# An antibody against a nuclease associated modular domain

How does an antibody grip a surface where opposite charges and hydrophobic side chains sit next to one another? Our target, a nuclease associated modular domain-containing protein, posed that problem with a few strands and their connecting loops.

Target: MRVKIVKSPDRKKKFRAILEDGRTVDFGASGYSDYTKHKNPSRMRSYVLRHGGRVPKRTIAERDPERIHKMMLDVTSSDKEDWKKSGIDGAGFWSRWYLWGHPTFEGAKKIISKKFGLSFV

Starting Fv: VH: EVQLLESGGGLVQPGGSLRLSCAASGISFRSKYYTYWVRQAPGKGLEWIGSIDGLDGSTTYYADSAKGRFTISRDNSKNTLYLQMNSLRAEDTAVYYCARPLSSRNIGLSLWGQGTLVTVSS VL: DIQMTQSPSSLSASVGDRVTITCQASESISIYGLAWYQQKPGKAPKLLIYRASTLQSGVPSRFSGSGSGTDFTLTISSLQPEDFATYYCQQRNVFYPAPLTFGGGTKVEIK

Modelled complex:
């Protein structure tokens, strides 16, 4: 399925994901930071935990930024949100992966494409 | 019950102006969905004229035949869209419809008004 | 802009006939942006089919749509008296609300 990310027409949201089948998802609260802005893996891990990510306890003590980033990429389940392909019509999915999956938007797109088979246009 | 109702059609001279209304009931124009103006000249096919966003009405699109002459706007307090038509020409004679999708997985125009006739004639 | 060429422009058929109407896009388009409408005299258009082949709620199962790429068809498997109407295909870019492009229409007359 193809997807396009645009600026959200809702001023309270950062972005809109437009799915090829007509669904749209506004996501990312305006005025809040995200991983693409602060680029801090420890803050990204805090986001993942706060949003219900099922994180192994040993990974909470990790201090190496590169290892934190890589470990969190494997956290695909949440008690609060649907972060799997079944969740692509939800704001939680797009915030988790587009805003909190990688320190750059292009890197986030590559992660989403590889994990879920979506094609960005 | 969900309805769109166009009004404001009538007879106007070439070069004149007219404002059409599209009132919604049972549904809000404030939504994720765009609303569309589509016209049909007597005995002719359907022609898209323009579109307006559902949130704050700040994003609009126009067909080349309408650019510079027509303006789409929205009044959320009245749940009503407007089509302001200026510099009208004989070829603008048509029934004017407003239409929109009703669901997220269907970008087809599920909901149409009954149309309002605009006649541009000397 | 994408052009939609619809054929035939008119046809006559008997009740019970299979009717096929075609639309050809000037370039390959997404099935998600392709819809079919029915319009009876003096009435607004009615959505029949969206996503090229999905029936709109309340539309009889004798209507079907097919196709991909540039070539799309609307089929009425057994024409009924109430199917006397003009039919339009329509495409839209799935990522933008504009432009919408309609075919020229097919008038179906019942003998």

Every structure and binding outcome here came from prediction, and none was measured. Binder residues are labelled heavy or light and numbered sequentially along each chain, without an antibody numbering scheme. Unlabelled residues belong to the target.

At the start, light F95 lay across R2, V3, K4, I18, E20 and V121. Light Y32 and heavy R105 met the E20–D21 loop, where light S30 hydrogen-bonded to E20. Heavy K32 reached the T24 backbone. Each variant was compared with the incumbent, the best design so far.

## The acidic loop and its flanks

For heavy R105I with light Y32R and R51N, the predicted call was far worse. No reliable pose emerged. Isoleucine could not replace heavy R105's salt bridge to D21, and light Y32's ring no longer covered E20 and D21. Either loss might have mattered; light R51 had made no steady contact.

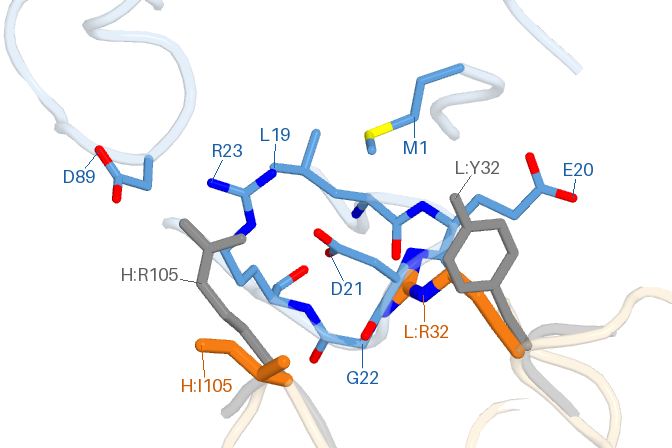
Light Y32R and heavy R105I, laid onto the earlier pose near E20, D21 and R23, with old side chains gray, new ones orange and target residues blue. In every panel, a dashed line is a polar contact in that particular model; the text counts only contacts that most of the models share.

With heavy L55I and I107L plus light Y96D, predicted binding improved, and all three were carried forward. In CDR-L3, light D96 turned a hydrogen bond with K4 into a salt bridge. In CDR-H3, heavy L107 settled against G22, which isoleucine had only grazed, while heavy I55 kept the packing on P9 and D10. Charge pairing and closer fit were both plausible contributors.

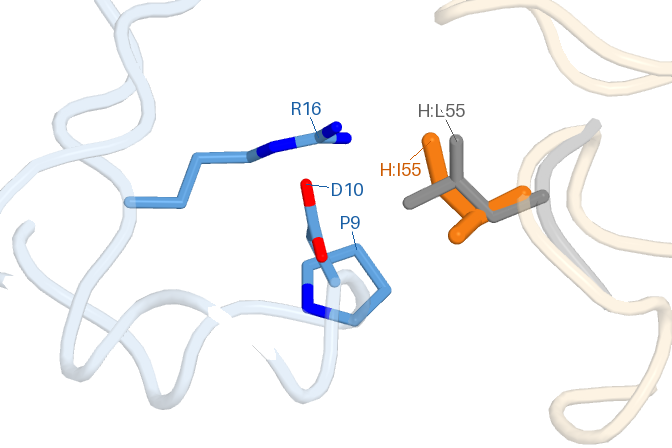
Heavy L55I beside P9, D10 and R16.

## CDR-L3 and the strand face

The variant combining heavy K32N with light V94Y and F95D was expected to bind far less avidly than the incumbent. It could not be placed with confidence. Aspartate put a charge where phenylalanine had covered hydrophobic V3, I18 and V121, a likely liability. But light V94's packing on E20 and heavy K32's reach toward T24 were also at stake.

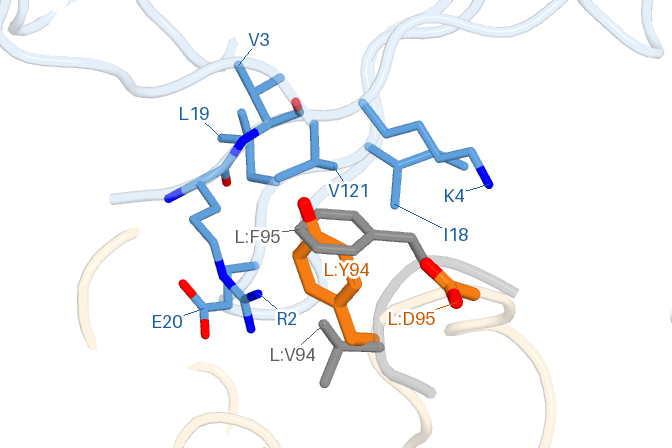
Light F95D and V94Y near K4, I18, E20 and V121.

Heavy K32R and L107Y with light F95Y drew a far worse prediction too. Heavy R32 kept the T24 bond, and heavy Y107 added one to the L19 backbone. However, light Y95 lost touch with R2 and V3, and light D96's salt bridge disappeared. The added hydroxyl may have unseated the ring, though it was not tested alone.

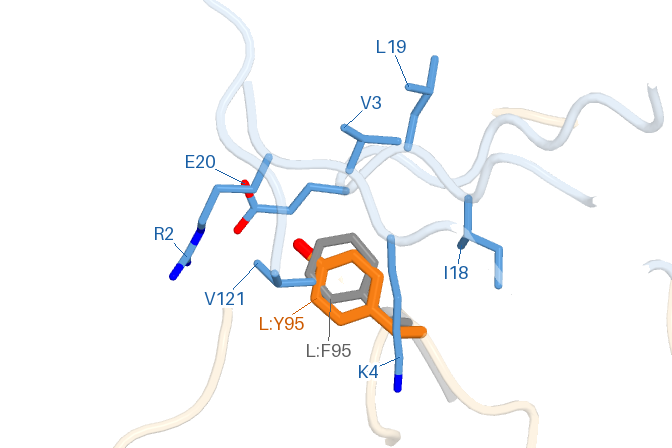
Light F95Y among R2, V3, K4, I18 and V121.

## Around D21 and G22

With heavy R105Q and light Y32Q and D96N, modelled binding deteriorated sharply. The salt bridges to D21 and K4 became neutral hydrogen bonds. Light Q32 still lay against E20 and D21, but light S30 let go of E20. Amides thus preserved contact, apparently without matching the charges and ring they replaced.

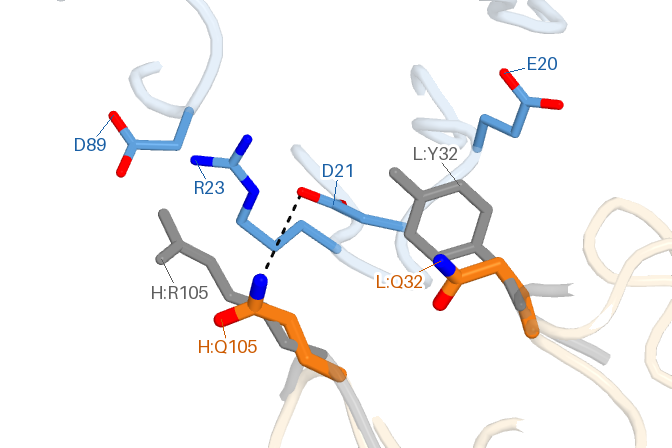
Heavy R105Q and light Y32Q near E20, D21 and R23.

The variant carrying heavy R105E and L107G with light V94S was predicted to bind less avidly. Heavy E105, now sharing D21's charge, lost steady contact, as did light S94, and heavy G107 merely brushed D21. The pose shifted: heavy K32 found a salt bridge with D89, while heavy I55 left P9 and D10.

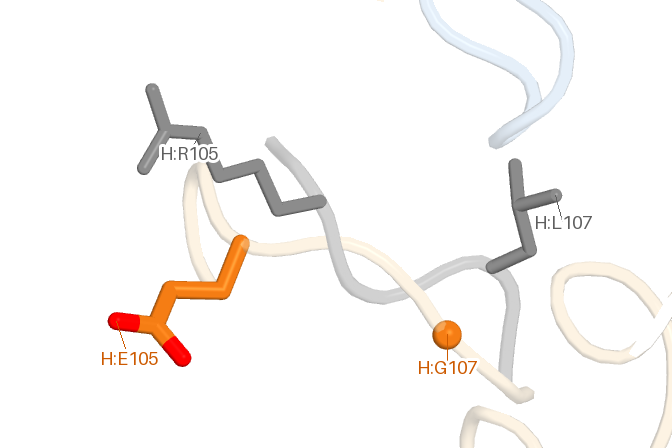
Heavy R105E and L107G, with the old binder laid onto the new pose and no target residue close enough to draw.

## The base of CDR-L3

For light R92V alone, the computed call was worse. Neither side chain touched the target steadily, so contacts did not explain it. Arginine may have supported the loop's shape.

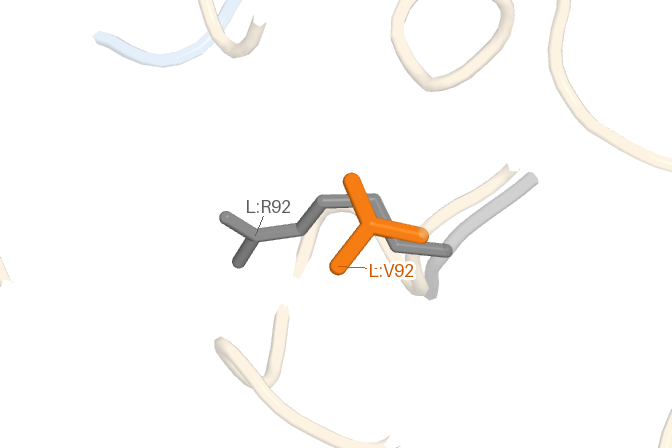
Light R92V, with no target residue within drawing range.

## From R16 across to the strand face

With heavy K32R, I55Y and R105F, predicted binding declined. Heavy Y55 gained a hydrogen bond to R16, and heavy R32 gained another to T24, but brought its positive charge near R16. Heavy F105 packed against D21 and R23 without a salt bridge, and light S30's bond to E20 vanished. The new bonds apparently could not offset these costs.

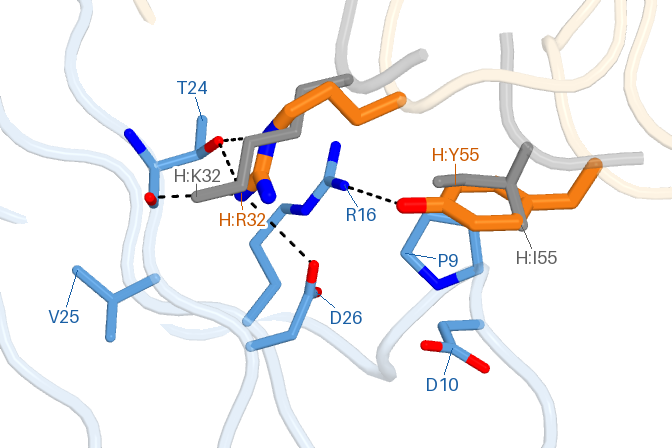
Heavy I55Y and K32R near P9, D10, R16 and T24.

The variant with heavy K32H and S104F and light F95W was expected to bind much less avidly. Locally, little changed: heavy H32 held T24, heavy F104 lay against R23, and light W95 covered the same residues as phenylalanine. Yet the salt bridges from heavy R105 and light D96 both broke, suggesting that bulkier rings had displaced their neighbours.

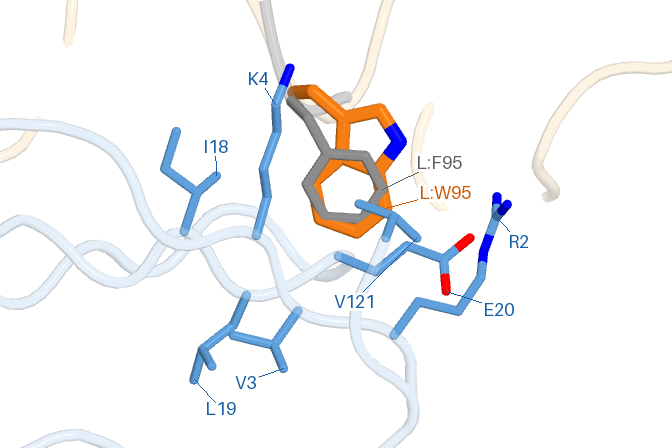
Light F95W against R2, V3, K4, I18 and V121.

For heavy L107N with light Y32H and F95L, the prediction was far worse. No dependable pose formed. The side chain against G22 had become polar, the ring over the acidic loop had shrunk, and the ring on the strands was gone. Leucine's hydrophobicity did not rescue this combination.

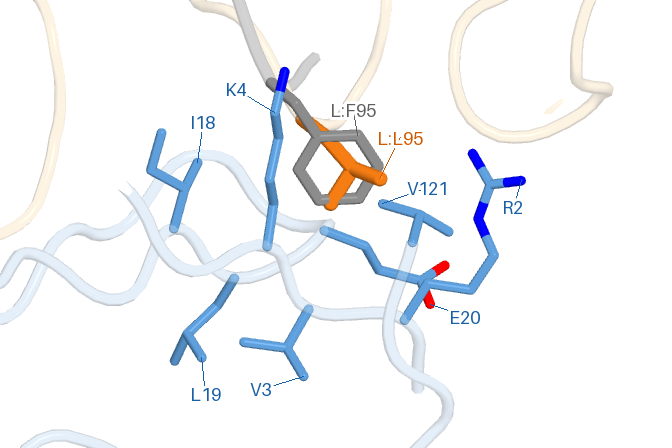
Light F95L near V3, K4, I18 and V121.

With heavy K32L and D56E plus light F95E, modelled binding fell steeply. Again the pose was unresolved. Leucine's side chain could not hydrogen-bond to T24, and glutamate put a charge at the hydrophobic patch, close to E20. Lengthening heavy D56 might also have disturbed its salt bridge with R11.

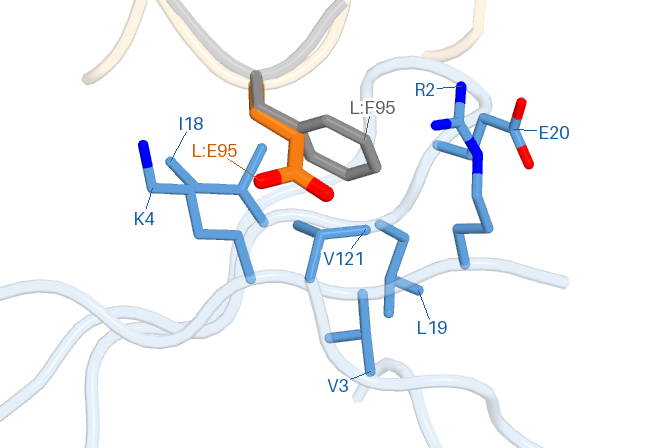
Light F95E, laid onto the earlier pose near K4, I18, E20 and V121.

## Loop positions bordering the interface

The heavy G57P variant was predicted to bind more avidly, and became the incumbent. Neither residue made steady target contact. Proline restricts the backbone, so it may have steadied CDR-H2, which carried heavy I55.

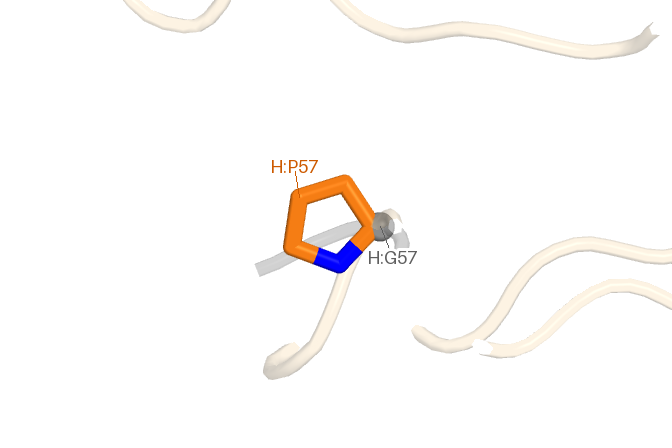
Heavy G57P, with no target residue near enough to show.

For heavy R30Y, the computed call was about the same, so arginine stayed. This CDR-H1 position made no lasting contact with either side chain, consistent with its tolerance.

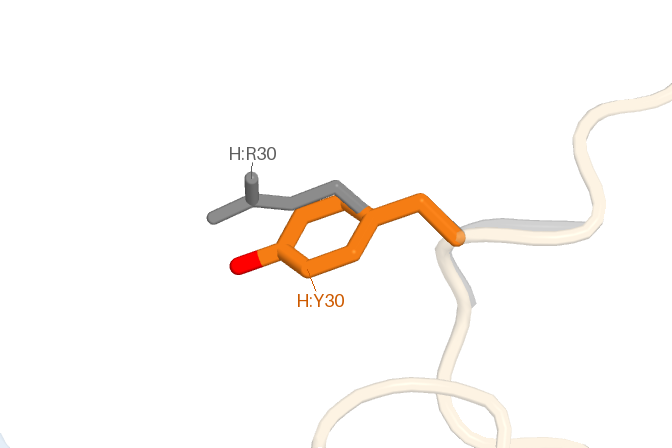
Heavy R30Y, with no target residue in drawing range.

With heavy F29L and light R51S and P99E, predicted binding improved, and this became the incumbent. None of the new residues contacted the target steadily. Light R51's glancing touch on D21 went, as did light D96's salt bridge to K4. Contacts did not explain the gain, but that bridge was evidently dispensable here.

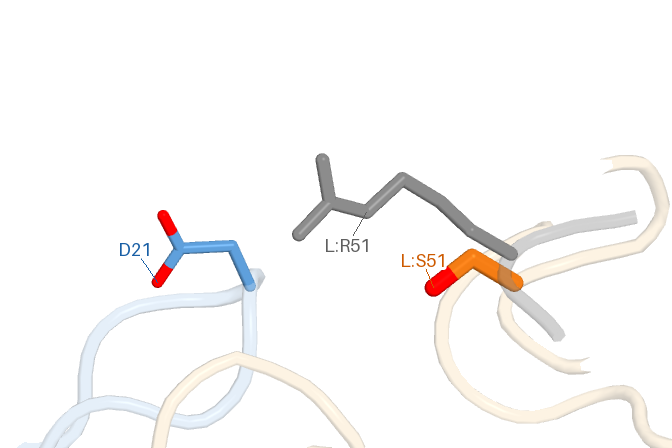
Light R51S near D21.

## CDR-H3 and CDR-L1 at the acidic loop

The variant with heavy D56T, R105K and L107Y was expected to bind far less avidly. Heavy K105 kept the charge but lost steady contact, while heavy Y107 spread over D21, G22 and R23. Heavy T56 only skimmed P9 and D10. The pose moved, pairing heavy D53 with R16 but pulling heavy I55 off P9. Tyrosine's bulk or the loss of arginine's forked head could have been responsible.

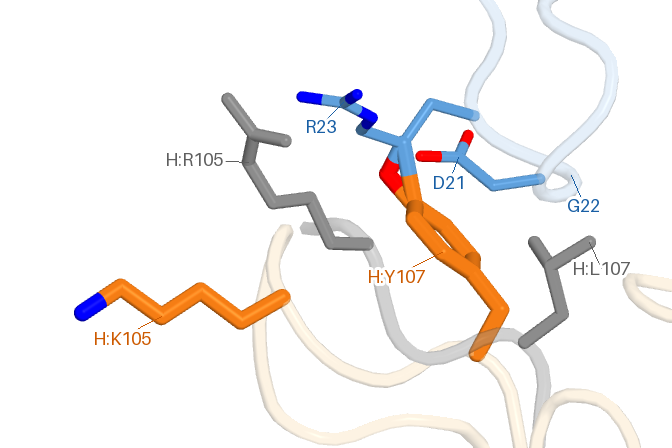
Heavy L107Y and R105K near D21, G22 and R23, with the old binder laid onto the new pose.

For light Y32K alone, the predicted call was far worse. Tyrosine had packed against E20 and D21; lysine hardly reached E20 and formed no salt bridge. Light S30 lost its hydrogen bond, though heavy S104 gained packing on R23. Despite its acidity, this spot seemed to prefer a broad ring to a flexible cation.

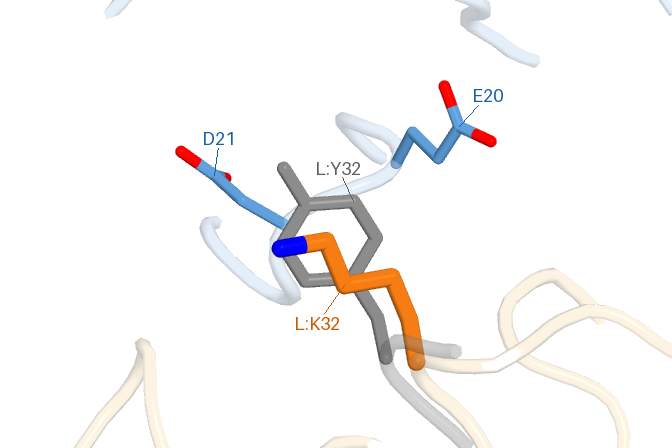
Light Y32K beside E20 and D21.

## What the target asked for

The best design carried heavy F29L, L55I, G57P and I107L with light R51S, Y96D and P99E. It had a confidently modelled interface and ranked far above the start.

Final Fv: VH: EVQLLESGGGLVQPGGSLRLSCAASGISLRSKYYTYWVRQAPGKGLEWIGSIDGIDPSTTYYADSAKGRFTISRDNSKNTLYLQMNSLRAEDTAVYYCARPLSSRNLGLSLWGQGTLVTVSS VL: DIQMTQSPSSLSASVGDRVTITCQASESISIYGLAWYQQKPGKAPKLLIYSASTLQSGVPSRFSGSGSGTDFTLTISSLQPEDFATYYCQQRNVFDPAELTFGGGTKVEIK

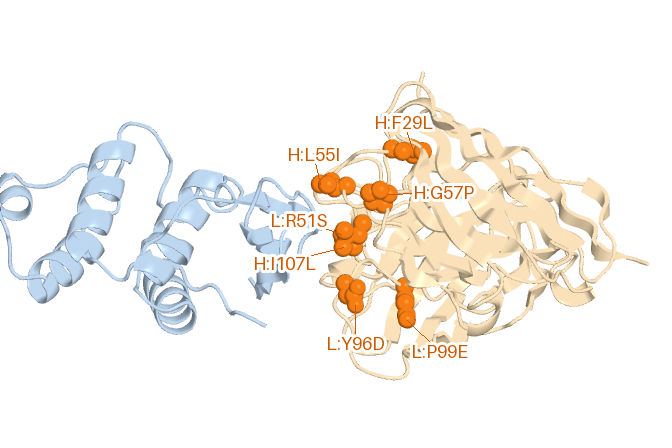
The final complex, with the target pale blue, the binder pale orange and side chains differing from the start as orange spheres.

The predictions favored tyrosine at light 32 over E20 and D21, phenylalanine at light 95 on the hydrophobic strand face, and arginine at heavy 105 paired with D21. Only the tyrosine was tested in isolation; every replacement of the other two lost, but always alongside other substitutions.

Around them, the models favored keeping heavy K32's hydrogen bond to the T24 backbone and light S30's to E20. Aliphatic side chains supplied the remaining packing: heavy I55 on P9 and D10, heavy L107 on G22, and light V94 on E20. Away from direct contact, proline at heavy 57 and arginine at light 92 were preferred.

The predictions argued against trading the packing rings for charges, giving up the D21 salt bridge, or crowding G22 with a large ring. Extra hydrogen bonds did not make up for disturbing the existing fit.